The chemical problem at this site is a mixed one. The target, a VOC domain-containing protein from the Sinorhizobium/Ensifer group, presents an exposed tryptophan beside polar strands and a cluster of basic side chains. A binder therefore has to cover greasy surface and answer positive charge within one small footprint. Every structure and every verdict on binding below was computed, and none was measured at the bench.

Target sequence: MASYSGGPSVRQICIKLFVRHGDEERAIAFYRDVLGAELLQRHEWSGILTSADLCIGDSVFRVAGANPRRDAEPRLGGPRSPHALGTTAAILELHVDDVDRVLERAMGAGASLRNVAETLPTGDRVGALIDPFGHIWALFTATNESEALDAFGVDRNAA

Starting binder, a 72-residue minibinder: GLTLEDISAIAESSGSAAEALRRYRRRFREFRREVKEEARRTGEVQFDDDTLDYIFNLGLDHLEARTRELES

In the starting model, binder residues L4, I7, F31, F47, I55 and L58 surrounded target W45. Binder D48 and D50 formed salt bridges with target K16, joined by target R62 and R70 respectively. Further along helix 3, binder D53 paired with target R70, D61 and E64 paired with target R69, and Y54 covered the stretch from target G65 to P68. This starting design was the first parent sequence.

## Trial 1: G59L/E64W

As for G59L/E64W, the binder ended up binding far worse than the parent sequence, by prediction. Both positions lie in helix 3. G59 had made only marginal contact with target W45, while E64 had formed a salt bridge with target R69. The model gave no reliable placement for the double mutant, so its contacts cannot explain the result, and the two replacements were not separated. The parent sequence was kept.

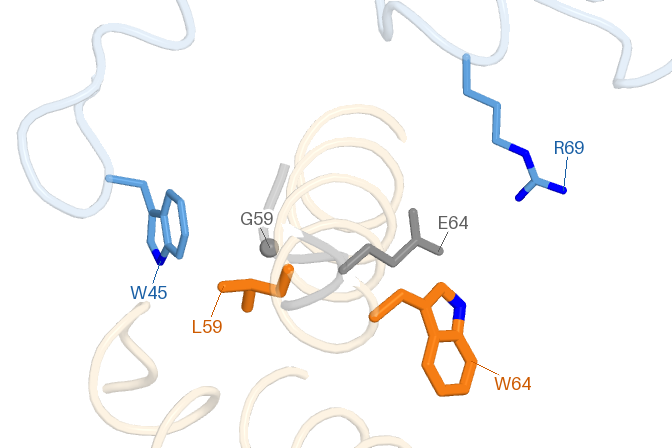
Close-up of G59L and E64W with target W45 and R69; the old side chains are gray, the new ones orange and the target's residues blue. Only one of the repeated predictions is pictured each time, with dashes for its possible hydrogen bonds; the text goes by what most predictions agree on, which may be fewer bonds.

## Trial 2: F47I/D53M

The F47I/D53M form of the binder was predicted to grip the target less tightly than the parent sequence. F47, in the loop before helix 3, had rested against target E44 and W45; isoleucine kept no lasting contact there. D53, in helix 3, had paired with target R70, whereas methionine only grazed target N67 and R70. Loss of aromatic surface and of a negative charge may both have mattered, but the pair cannot be untangled. Neither replacement was carried forward.

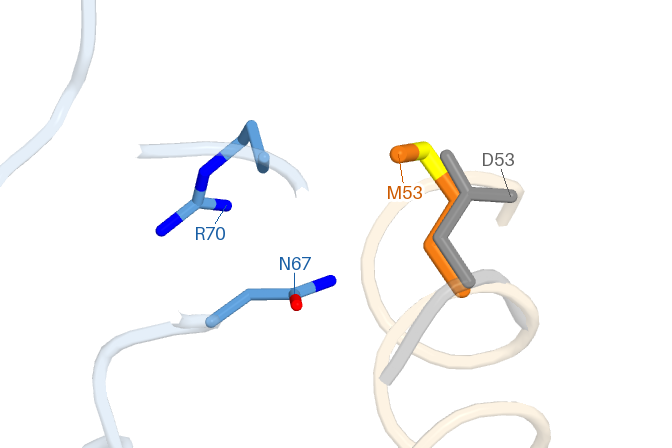
Close-up of D53M with target N67 and R70, the old binder laid onto the new pose.

## Trial 3: D48M

With D48M, predicted binding came out weaker than for the parent sequence. D48 sits in the loop leading into helix 3, where it had formed salt bridges with target K16 and R62. Methionine made no lasting contact with the target, and nearby binder residues F31 and D50 also lost packing. The likely reason is that an uncharged side chain cannot answer two basic ones. D48 was retained.

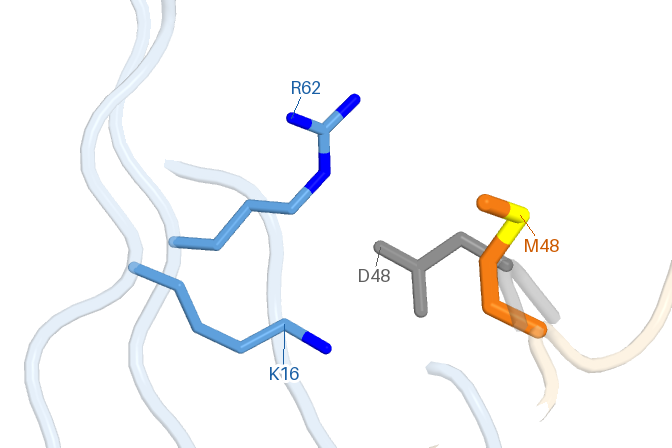
Close-up of D48M with target K16 and R62.

## Trial 4: Y54L

As for Y54L, the binder ended up binding better than the parent sequence, by prediction. Y54, in the middle of helix 3, had hydrogen-bonded to target H21 and spread across T50, G65, A66, N67 and P68. Leucine touched only target H21 and G65. Elsewhere, the backbone of binder V45 gained a hydrogen bond to target R62, while L58 exchanged W45 for H21. The shorter contact list does not account for the gain; a compact nonpolar side chain may simply suit this spot better. Y54L entered the new parent sequence.

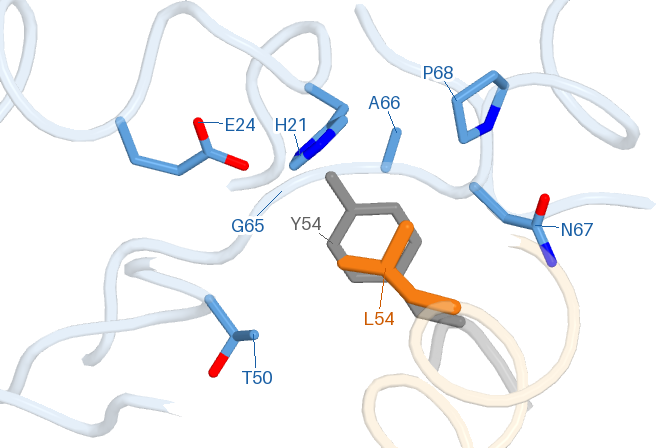
Close-up of Y54L with target H21, E24, T50, G65, A66, N67 and P68.

## Trial 5: N57Y

The N57Y form of the binder was predicted to grip the target just about as tightly as the parent sequence. N57, one turn further along helix 3, had hydrogen-bonded to target N67 and lain against R69. Tyrosine rested on target P68 instead, and the salt bridge from binder D61 to target R69 disappeared. New aromatic contact with proline may have offset the lost polar contacts. The parent sequence stayed unchanged.

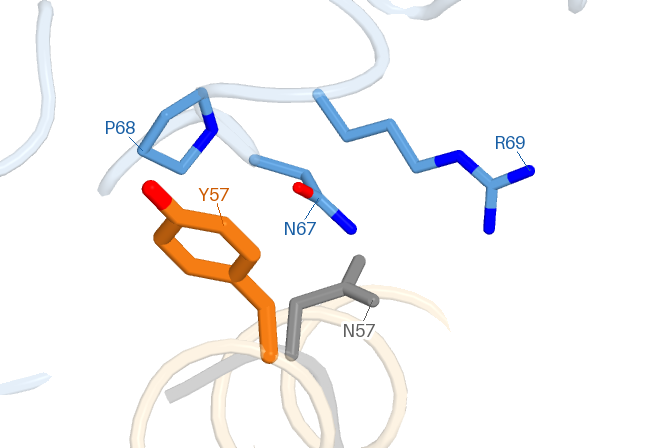
Close-up of N57Y with target N67, P68 and R69.

## Trial 6: Q46T

With Q46T, predicted binding came out about equal to that of the parent sequence. Q46 lies in the loop before helix 3, against target H43, and threonine occupied the same place with the same contact. That unchanged contact fits the unchanged prediction. Q46 remained in the parent sequence.

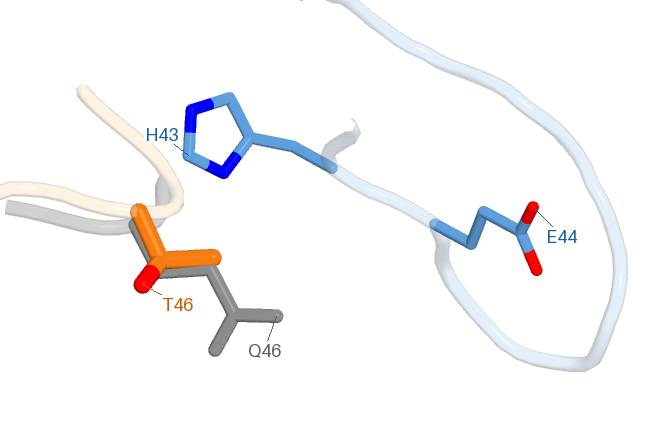
Close-up of Q46T with target H43 and E44.

## Trial 7: E44T/L58F

As for E44T/L58F, the binder ended up binding far worse than the parent sequence, by prediction. Binder E44, in the loop, had no lasting target contact, and neither did its threonine replacement. L58, in helix 3, had lain against target H21 and I48; phenylalanine kept both and added W45. Binder L54, however, lost its hold on target H21. These contacts do not explain so large a drop, and the trial cannot say which replacement caused it. Both were dropped.

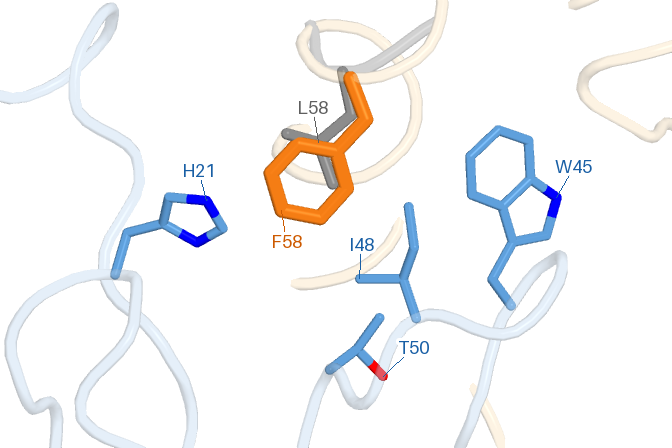
Close-up of L58F with target H21, W45, I48 and T50.

## Trial 8: L54E

The L54E form of the binder was predicted to grip the target less tightly than the parent sequence. Leucine 54 had nestled against target H21 and G65; glutamate made only slight contact with target G65 and N67. The salt bridge between binder D50 and target R70 was lost as well. A charged side chain probably gained too little here to repay the lost nonpolar contact. L54 was kept.

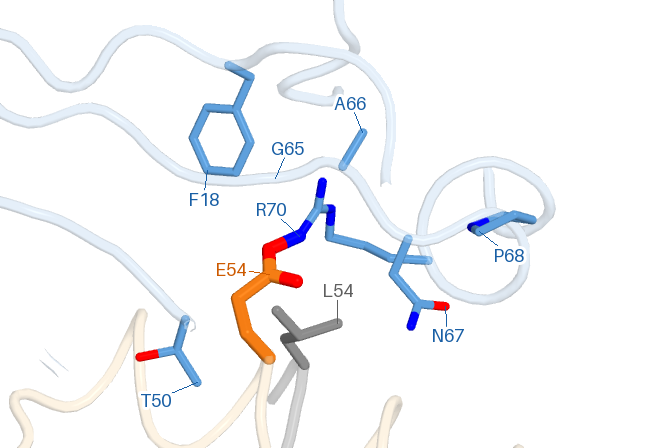
Close-up of L54E with target F18, T50, G65, A66, N67, P68 and R70.

## Trial 9: F47D

With F47D, predicted binding came out weaker than for the parent sequence. F47 had covered target E44 and W45, but aspartate merely brushed target H43. Binder Q46 gained a hydrogen bond to H43 and L58 regained W45, without making up the difference. A small, charged side chain is a poor substitute for an aromatic one beside tryptophan, which probably explains the loss. F47 stayed.

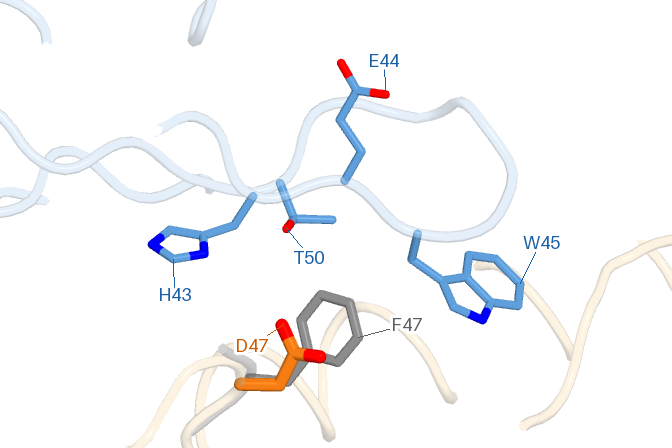
Close-up of F47D with target H43, E44, W45 and T50.

## Trial 10: D61S

As for D61S, the binder ended up binding about as well as the parent sequence, by prediction. D61, toward the end of helix 3, had formed a salt bridge with target R69. Serine made no lasting contact, and binder N57 lost its hydrogen bond to target N67. The salt bridge apparently contributed little, perhaps because it lay at a solvent-exposed edge. D61 was retained.

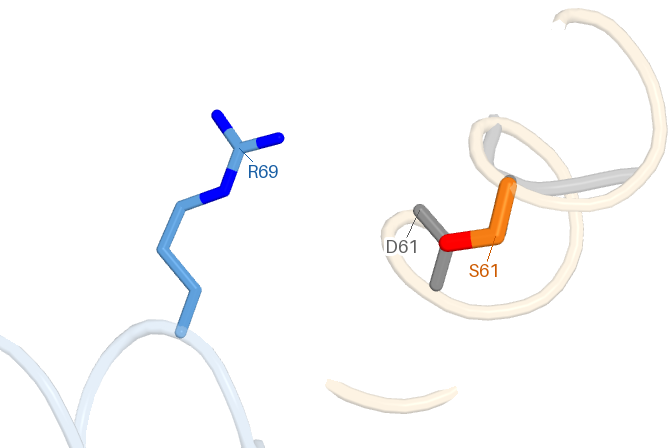
Close-up of D61S with target R69.

## Trial 11: G1S

The G1S form of the binder was predicted to grip the target more tightly than the parent sequence. Residue 1 begins the N-terminal loop, and neither glycine nor serine had a lasting target contact. No other contact changed, so the interface offers no explanation for the gain. G1S joined Y54L in the new parent sequence.

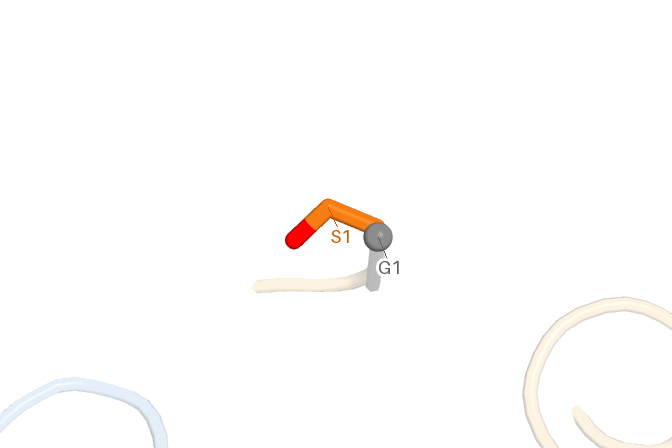
Close-up of G1S, with no target residue close enough to be drawn.

## Trial 12: D50W

With D50W, predicted binding came out weaker than for the parent sequence. D50, at the start of helix 3, had formed salt bridges with target K16 and R70 while resting on F18 and P79. Tryptophan kept the contacts with F18 and P79 and reached A66, N67 and R70, but it could not replace the charge. That loss probably outweighed the wider packing. D50 was kept.

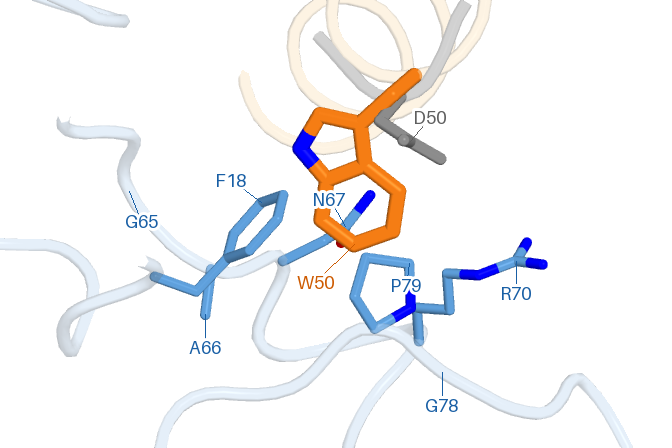
Close-up of D50W with target F18, G65, A66, N67, R70, G78 and P79.

## Trial 13: Q46P/D53E

As for Q46P/D53E, the binder ended up binding better than the parent sequence, by prediction. Proline 46 stayed against target H43, as glutamine had. Glutamate 53 kept the salt bridge with target R70 and added a hydrogen bond to N67, although binder D50 lost its own bridge to R70. The longer acidic side chain may have helped by reaching both residues, but the replacements came together and the credit remains undivided. Both entered the parent sequence, alongside G1S and Y54L.

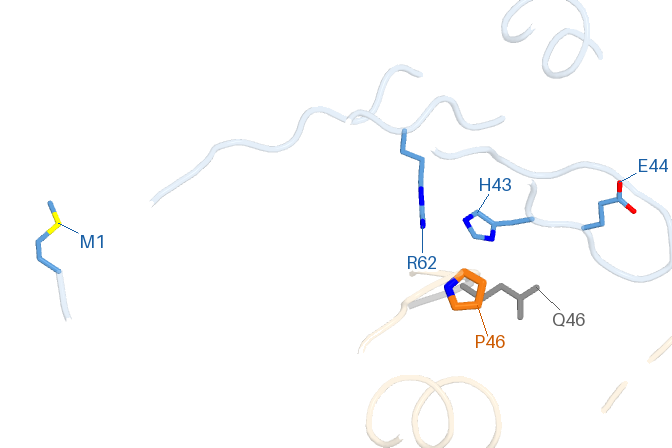
Close-up of Q46P with target M1, H43, E44 and R62.

## Trial 14: L2A

The L2A form of the binder was predicted to grip the target less tightly than the parent sequence. L2, in the N-terminal loop, had made a backbone hydrogen bond to target W45, and alanine preserved it. Binder L58 even gained contact with W45. The contacts therefore do not explain the loss, though alanine's smaller nonpolar surface may be involved. L2 was retained.

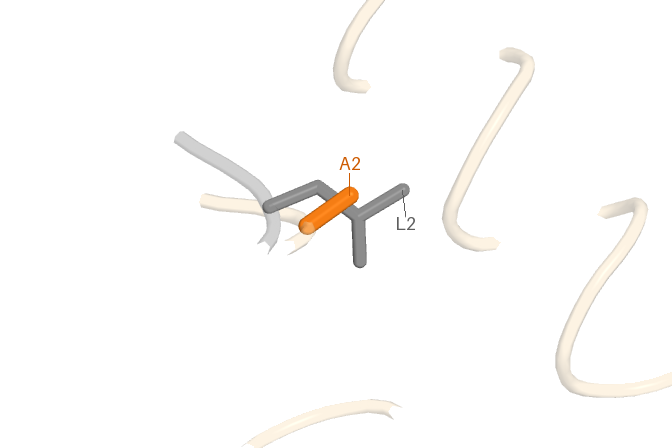
Close-up of L2A, with no target residue close enough to be drawn.

## Trial 15: E53T

With E53T, predicted binding came out weaker than for the parent sequence. Glutamate 53 had joined target N67 by a hydrogen bond and R70 by a salt bridge; threonine only rested against R70. Binder D50 recovered its salt bridge with R70, yet this did not compensate. The missing negative charge at position 53 is the likeliest reason. E53 was kept.

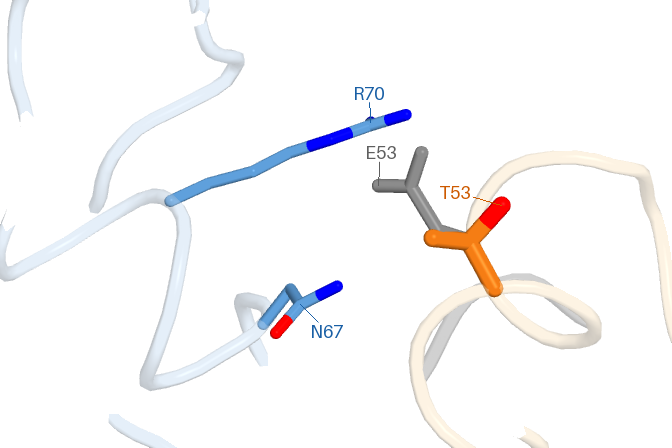
Close-up of E53T with target N67 and R70.

## Trial 16: D50L

As for D50L, the binder ended up binding worse than the parent sequence, by prediction. Leucine still covered target F18 and P79, but the salt bridge from D50 to target K16 was gone, as was that from binder D48 to target R62. As with tryptophan at this position, nonpolar contact probably could not stand in for negative charge. D50 was retained.

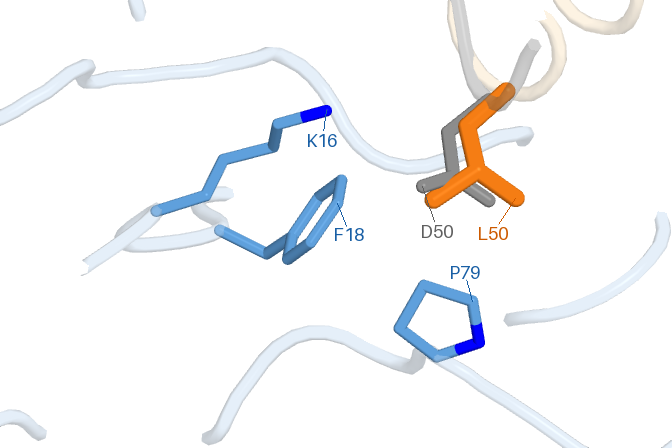
Close-up of D50L with target K16, F18 and P79.

## The final sequence

The best design was the parent sequence left by trial 13, carrying G1S, Q46P, D53E and Y54L. It was predicted to bind far better than the starting design.

Final binder: SLTLEDISAIAESSGSAAEALRRYRRRFREFRREVKEEARRTGEVPFDDDTLELIFNLGLDHLEARTRELES

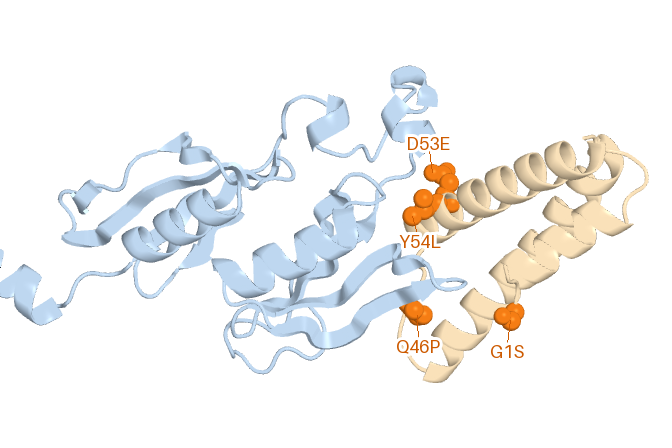
The whole final complex, with the target pale blue, the binder pale orange and the side chains that differ from the start shown as orange spheres.

## What this target wants from a binder

The predictions favored negative charge facing the target's basic cluster. Aspartate at 48 and 50 answered K16 and R62, and every uncharged replacement tried there was expected to weaken binding. An acid also suited position 53, near R70 and N67; threonine was worse, while the benefit of glutamate over aspartate is unproven because D53E arrived with Q46P.

Beside target W45, position 47 favored phenylalanine: aspartate was worse, and isoleucine failed only in company with D53M. Position 54 favored compact, nonpolar leucine over both tyrosine and glutamate. L4, I7, F31 and I55 also lined W45 but were never varied, so their importance is inferred from contacts alone.

Positions 57 and 61 tolerated the single changes tried, as did 46 with threonine, so the R69 salt bridge from D61 looks dispensable. Leucine at 2 and serine at 1 were favored for reasons the contacts do not show. The predictions advise against giving up acids at 48, 50 or 53 for extra packing, and against placing charge at 47 or 54. They also urge caution with the pairs G59L/E64W and E44T/L58F, whose individual effects remain unknown.